Researcher: The target is a YlbG family protein from the Terrabacteria group, possibly a single domain of it, and the binder is an antibody Fv.

Target sequence: MEIARKLLIVYYNNPNCLKKVASFGNLIYHSTKLRYAYIYVDEKNHKQIMESIKKINGVIKVEVSLNDLSDLRFNI

Starting design: VH: QVQLLESGAELARPGASVKLSCKASGYTFTIYNMQWVRQRPGQGLEWIGAINPKKGKTRYSQKFKGKATLTADTSSSTASMQLSSLASEDSAVYYCARLTVRTNYWGQGTSVTVSS VL: DIQMTQSPSSLSASLGGKVTITCKANQDIRDDVAWYQHKPGKGPRLLIYYADSLLSGISSRFSGSGSGRDYSFSISNLEPEDAATYYCLQYSSETLTFGGGTKLEIK

A model of the two together, with the target as the first chain:
């Protein structure tokens, strides 16, 4: 059974938001230099989750990848 | 400011291979997948495949497995597609595209003509 | 790969009118449908995402609807600039699929 999830690309200007962002799913990568993060979220709720993430202080914008080709791992 | 600049038109004979390129600028190349799409004359858009430039992971339409090979060179911010065993049915305009659910950026297209 | 059947393949309509285009998937695609406009000499243009969400800056004359396997796209108050080919795109899996396209002519 394939896990139904979406990859979000989260741009931020303040890394303090990353803990709150991560609470919405599985944050698998972030770049301190380029100020973006990848987070997997549940597909069923991803529209709602994306709108919630956009409202987090420090988040600039959120984009949704069309197809998941990511194979990234990291620890926060 | 996002730009995808594709390589020039190709003329090839049946059975040959060509390699098309797509140079990205105006964004960090490794953040987004690159999609490849073709349009044959008088036909609709066909998705060929996509590549994750950071890891090189690819996915292909079943129709294009064995026909197309996608690569990416992060040092030059360039995605490439090799088309092998060309036939007249492969004559088309080929696009690279950076697509997300809410954004779309397309290259200008590369014409490939296969003739005997 | 998920199959997308788009209907009709072409249609002609009068200025000020309304047209509706359909796409049917061969499995549930959970509203992961975009609608694109493609004019000769230009790149495709994204109009609708998530089946029914209008992209910012796109006229409200464009609309989308549907669920499960069955999706529709409509243009109201047709203008000359609407003459184009329209495509659905499914993005519910690791592979993408365009519908076959609908060429719209304005008479």
């Amino acid at each position: 059974m394939e896990i139904a999830r979406k990859l979000l690309i989260v741009y931020y200007n303040n890394p303090n938001c990353l803990k709150k962002v991560a609470s919405f799913g599985n944050l698998i990568y972030h770049s301190t230099k380029l100020r973006y993060a990848y987070i997997y979220v549940d597909e069923k709720n991803h529209k709602q989750i994306m709108e919630s993430i956009k409202k987090i202080n420090g988040v600039i914008k959120v984009e949704v990848s069309l197809n998941d080709l990511s194979d990234l791992r990291f620890n926060i | 400011q996002v730009q995808l600049l594709e390589s020039g038109a190709e003329l090839a004979r049946p059975g040959a291979s060509v390699k098309l390129s797509c140079k990205a600028s105006g964004y960090t190349f490794t953040i987004y997948n690159m999609q490849w799409v073709r349009q044959r004359p008088g036909q609709g858009l066909e998705w060929i495949g996509a590549i994750n430039p950071k890891k090189g992971k690819t996915r292909y339409s079943q129709k294009f497995k064995g026909k197309a090979t996608l690569t990416a060179d992060t040092s030059s911010s360039t995605a490439s597609m090799q088309l092998s065993s060309l036939a007249s049915e492969d004559s088309a305009v080929y696009y690279c595209a950076r697509l997300t659910v809410r954004t779309n950026y397309w290259g200008q297209g590369t014409s490939v003509t296969v003739s005997s | 790969d998920i199959q997308m059947t788009q209907s009709p393949s072409s249609l002609s309509a009068s200025l000020g009118g309304k047209v509706t285009i359909t796409c049917k998937a061969n499995q549930d695609i959970r509203d992961d449908v975009a609608w694109y406009q493609h004019k000769p000499g230009k790149g495709p243009r994204l109009l609708i995402y998530y089946a029914d969400s209008l992209l910012s800056g796109i006229s409200s004359r464009f609309s989308g609807s549907g669920s499960g396997r069955d999706y529709s796209f409509s243009i109201s108050n047709l203008e000359p600039e609407d003459a184009a080919t329209y495509y659905c795109l499914q993005y519910s899996s690791e592979t993408l699929t365009f519908g076959g396209g609908t060429k719209l002519e304005i008479k």

How does this design sit on the target?

Modeller: All the structures and outcomes here are computed predictions rather than measurements, so real binding may differ. Numbering runs sequentially along each chain, and binder residues carry a VH or VL label.

The Fv gathers around the target loop from Leu66 to Leu69. VH Leu99, VL Tyr91 and VL Leu96 lie against Leu66, while VH Asn33 and VH Gln35 hydrogen-bond to Asn67. On the target's strands, VH Tyr32 bonds to Tyr11 and Glu63, and VH Val101 pairs backbones with Val64.

Researcher: What happens with VH Ile51Pro and VL Asp31Glu together?

Modeller: The pair is predicted to be harmful, so the starting design remains the template, our running best. The old residues only graze target Leu69 and Lys47 respectively, and neither replacement holds a contact. VH Arg59 gains a salt bridge to target Asp71, but VH Asn33 and VH Asn52 lose their hydrogen bonds to the target loop's backbone. Proline may distort CDR-H2, though the effects of the changes cannot be separated.

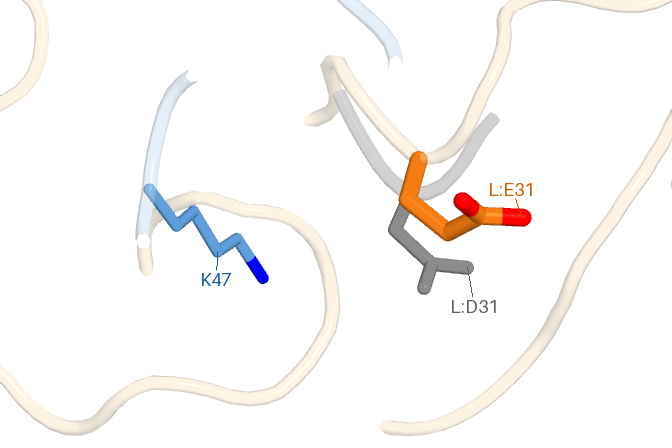
VL Asp31Glu beside target Lys47, with the old side chain gray, the new one orange and the target blue. Only one of the repeated predictions is pictured each time, with dashes for its possible hydrogen bonds; the discussion ignores those that don't recur across predictions.

Researcher: And VL Ser92Tyr with VL Thr95Ser?

Modeller: This candidate is predicted to bind more tightly and becomes the template. Neither original residue has a lasting target contact. The tyrosine now rests against target Glu43, while VL Ser95 stays unengaged. VL Glu94 also gains a hydrogen bond to the backbone of target Asp68, although it sits near that residue's negative charge, and some packing elsewhere is lost. A closer CDR-L3 fit may explain the gain, but neither change can take sole credit.

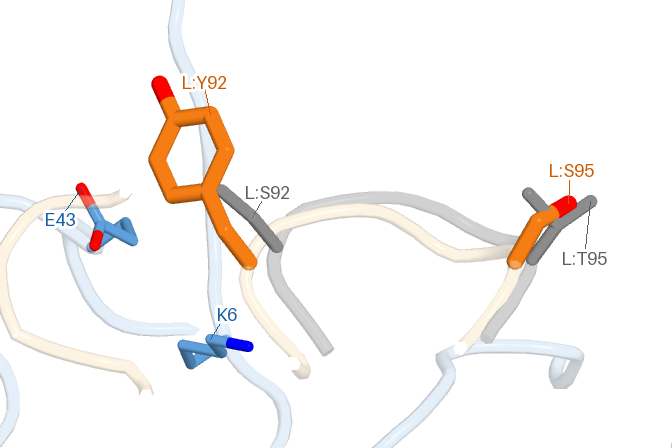
VL Ser92Tyr and VL Thr95Ser with target Lys6 and Glu43.

Researcher: What about VH Gln35His?

Modeller: It is predicted to be very damaging. The glutamine hydrogen-bonds to target Asn67, and with histidine the Fv can no longer be placed reliably. A rigid ring probably cannot reproduce the flexible amide's geometry.

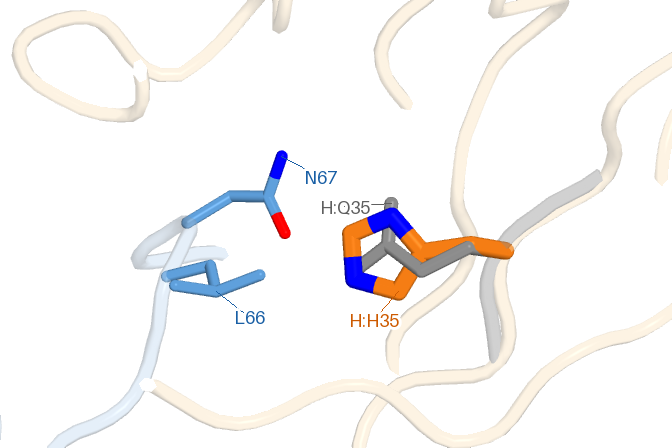
VH Gln35His laid onto the template's pose, with target Leu66 and Asn67.

Researcher: How does VL Leu96Tyr fare?

Modeller: That candidate is predicted to bind far more weakly. The leucine fits against target Leu66 and Asn67, whereas tyrosine yields no trustworthy arrangement of the complex. The larger ring may crowd the loop.

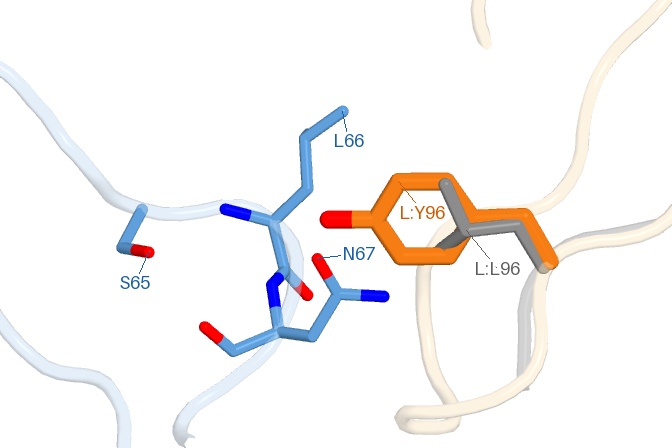
VL Leu96Tyr laid onto the template's pose, with target Ser65, Leu66 and Asn67.

Researcher: Suppose VH Lys57Val comes with VL Asp32Tyr?

Modeller: Together they are predicted to be very harmful. In the template, the lysine leans on target Leu69, and the aspartate forms a salt bridge with target Lys6 while lying near target Glu43. The candidate's placement is uncertain. Losing that bridge or adding a bulky ring could matter, but so could shortening the lysine.

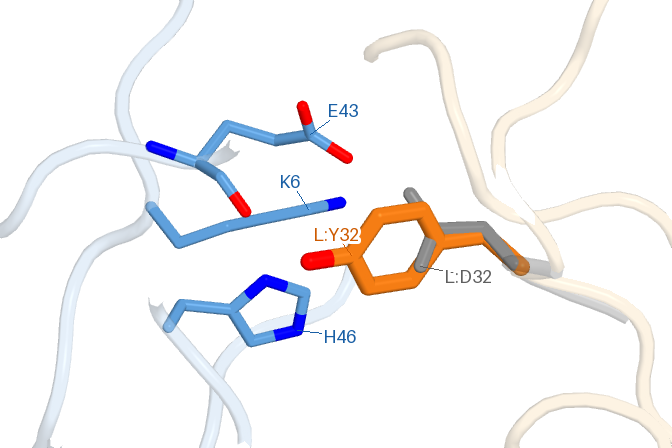
VL Asp32Tyr laid onto the template's pose, with target Lys6, Glu43 and His46.

Researcher: What does VH Asn52Leu do?

Modeller: Much weaker binding is predicted. The asparagine touches target Leu69 and hydrogen-bonds to its backbone. Leucine is similar in size but lacks the amide, which may be why no dependable binding mode emerges.

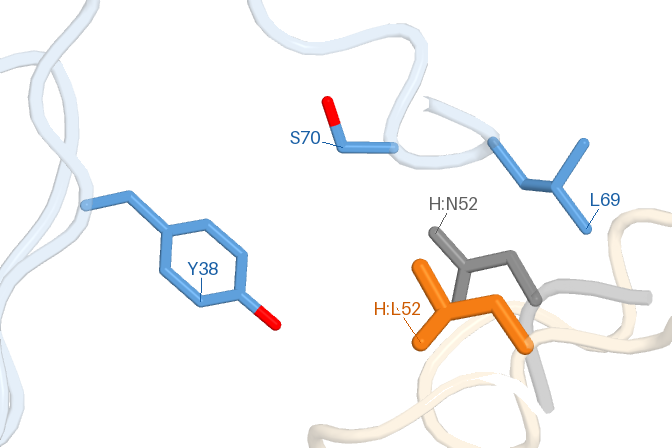
VH Asn52Leu with target Tyr38, Leu69 and Ser70.

Researcher: And VL Glu94Asn?

Modeller: This change is predicted to be advantageous and joins the template. Like the glutamate, asparagine nestles against target Asn67 and Asp68 and hydrogen-bonds to both. It carries no charge, so the likely benefit is relief from repulsion by Asp68. VH Lys54 also regains its packing against target Tyr29.

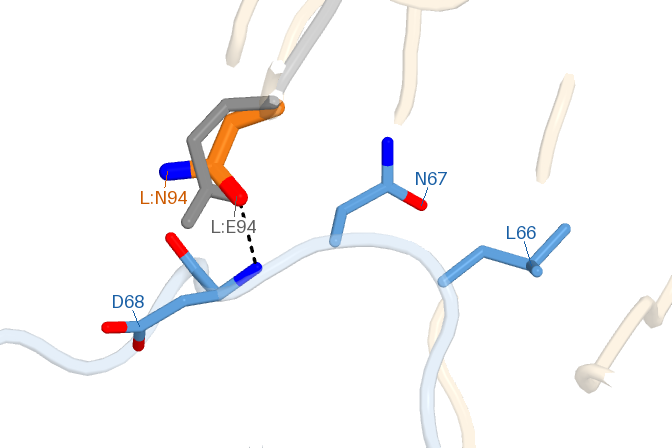
VL Glu94Asn with target Leu66, Asn67 and Asp68.

Researcher: What follows from VH Lys57Ile plus VL Asn94Ser?

Modeller: The candidate is predicted to bind more weakly. Isoleucine still touches target Leu69 and reaches Ser70, but gives up the salt bridge that the lysine now makes with target Asp71. Serine keeps the asparagine's hydrogen bonds but loses its snug fit against target Asn67 and Asp68. Either loss could be responsible.

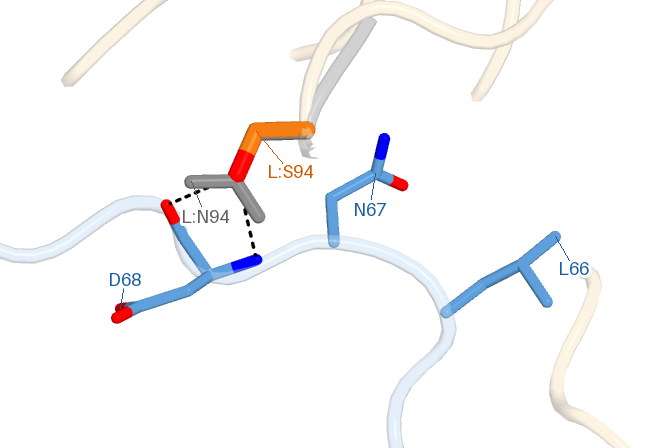
VL Asn94Ser with target Leu66, Asn67 and Asp68.

Researcher: How about VL Asn94Leu alone?

Modeller: It is predicted to be highly damaging. Leucine preserves the packing and the bond from its own backbone to target Asn67, but the hydrogen bond to the backbone of target Asp68 disappears. New contacts from VH Asn33 and VH Lys55 do not compensate. The position seems to need a polar group, preferably a neutral one.

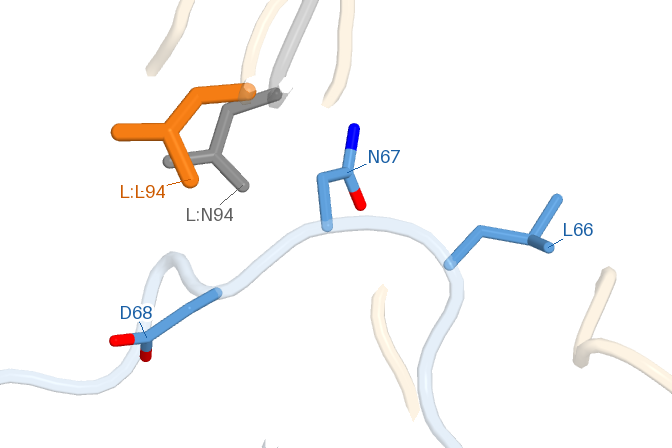
VL Asn94Leu with target Leu66, Asn67 and Asp68.

Researcher: What is expected of VH Gln35Leu?

Modeller: This candidate is predicted to bind much more weakly. A leucine side chain cannot make the glutamine's hydrogen bond to target Asn67, and the complex has no reliable structure. Alongside the histidine result, this suggests that both the amide and its reach matter.

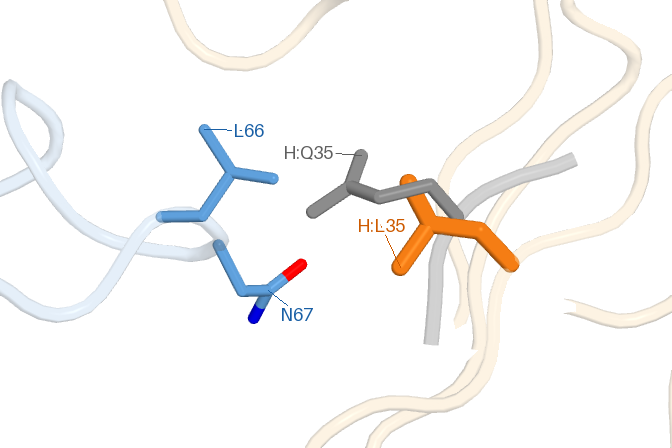
VH Gln35Leu with target Leu66 and Asn67.

Researcher: And VL Leu96Pro?

Modeller: Proline is predicted to be severely harmful. It replaces the side chain lying against target Leu66 and Asn67, and where the Fv sits becomes unclear. Proline reaches less far and constrains the backbone, while tyrosine is bulkier, so leucine's particular shape appears to count.

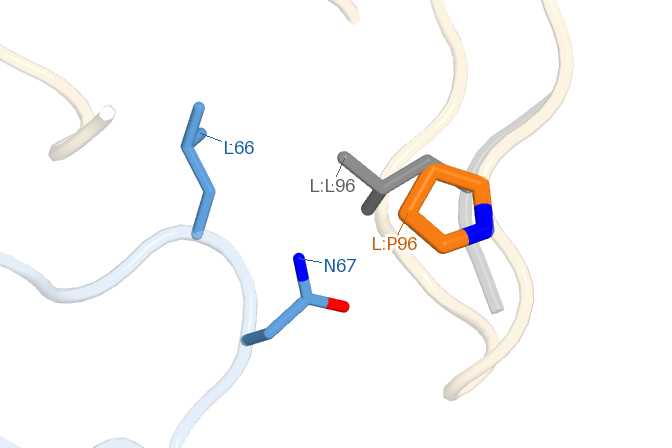
VL Leu96Pro with target Leu66 and Asn67.

Researcher: What about VH Arg102Thr?

Modeller: The change is predicted to be helpful and is carried into the template. In the starting design, the arginine touches target Met50 and forms a salt bridge with target Glu51. By this stage it retains only an unfavorable closeness to target Lys54, another positive residue. Threonine makes no persistent contact, so the gain plausibly comes from removing repulsion.

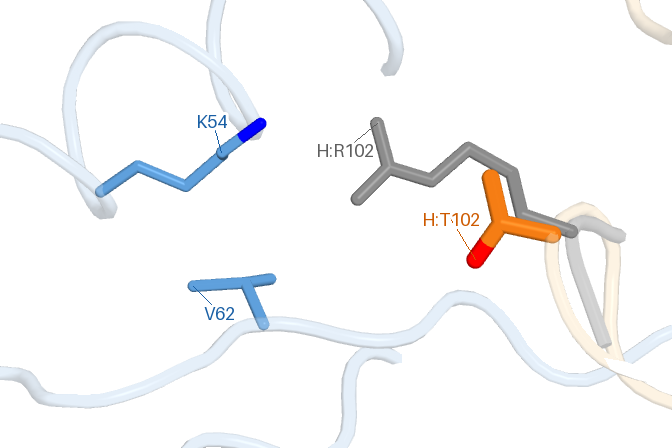
VH Arg102Thr with target Lys54 and Val62.

Researcher: How do VH Leu99Ile and VH Val101Ile do together?

Modeller: They are predicted to be damaging. VH position 99 still meets target Leu66, while VH position 101 keeps its packing and backbone pairing with target Val64 and adds a contact with Leu66. The contacts do not explain this result.

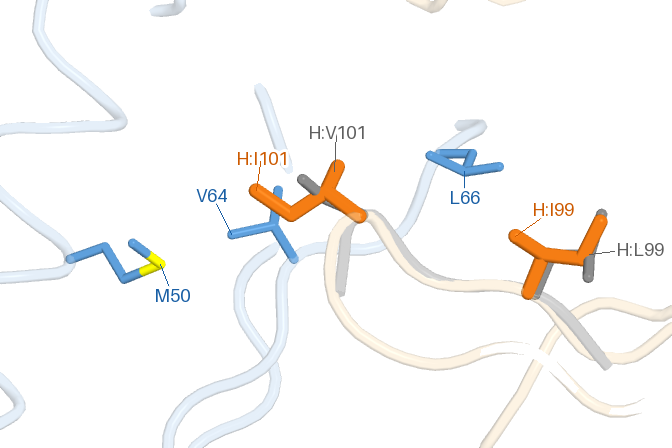
VH Leu99Ile and VH Val101Ile with target Met50, Val64 and Leu66.

Researcher: What happens with VH Tyr32Met?

Modeller: With methionine, the Fv is predicted to bind more weakly. The tyrosine covers target Ile9, Tyr11 and Glu63, hydrogen-bonding to Tyr11 and Glu63. Methionine touches Ile9, Glu63 and Ser65 but makes neither bond. VH Thr100 also loses its bond to Glu63, although VH Arg98 gains a salt bridge there. Nonpolar packing seems to replace only part of tyrosine's role.

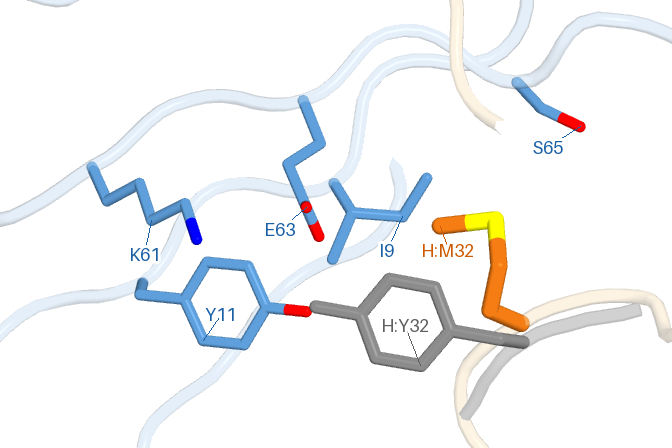
VH Tyr32Met with target Ile9, Tyr11, Lys61, Glu63 and Ser65.

Researcher: And VH Tyr32Ser?

Modeller: Serine is predicted to be very harmful. It merely brushes target Ile9 and Tyr38, losing the tyrosine's packing and hydrogen bonds. VH Arg98 picks up target Tyr11 and Glu63 without making up the difference. A hydroxyl apparently needs the ring to position it and fill the space.

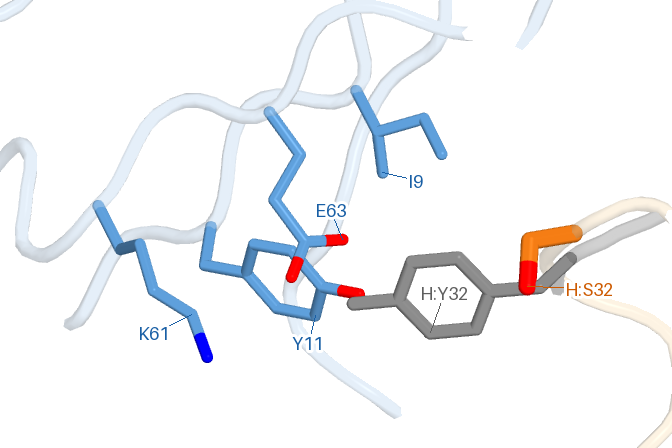
VH Tyr32Ser with target Ile9, Tyr11, Lys61 and Glu63.

Researcher: Which design comes out best overall?

Modeller: The template carrying VH Arg102Thr, VL Ser92Tyr, VL Glu94Asn and VL Thr95Ser, which is predicted to bind far more tightly than the start, with a confidently modelled interface.

Final design: VH: QVQLLESGAELARPGASVKLSCKASGYTFTIYNMQWVRQRPGQGLEWIGAINPKKGKTRYSQKFKGKATLTADTSSSTASMQLSSLASEDSAVYYCARLTVTTNYWGQGTSVTVSS VL: DIQMTQSPSSLSASLGGKVTITCKANQDIRDDVAWYQHKPGKGPRLLIYYADSLLSGISSRFSGSGSGRDYSFSISNLEPEDAATYYCLQYYSNSLTFGGGTKLEIK

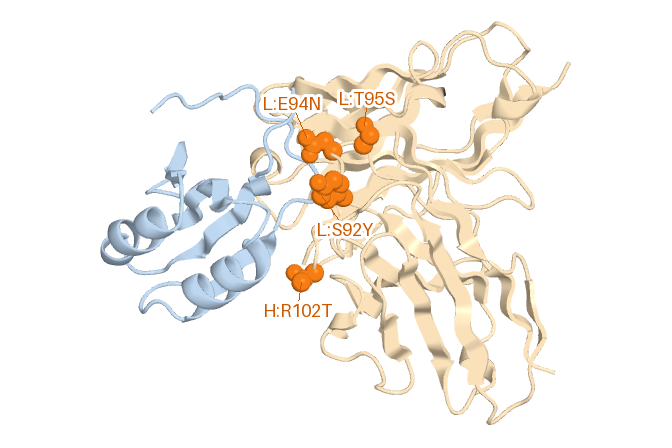
The whole final complex, with the target pale blue, the binder pale orange and the side chains that differ from the start as orange spheres.

Researcher: So what does this target want from a binder?

Modeller: The predictions favor a close fit around the target loop from Leu66 to Leu69. That means neutral amides at VH Gln35, VH Asn52 and VL Asn94, with leucine at VL 96 against target Leu66 and Asn67. On the strands, they favor tyrosine at VH 32, supplying both a ring and hydrogen bonds to target Tyr11 and Glu63.

Evidence from paired changes is less direct, but supports VL Tyr92 with VL Ser95, and keeping VH Ile51, VH Lys57, VH Leu99, VH Val101 and VL Asp32.

The predictions disfavor negative charge beside target Asp68, positive charge beside target Lys54, hydrophobic replacements for the amides, and reshaping the side chains that meet target Leu66.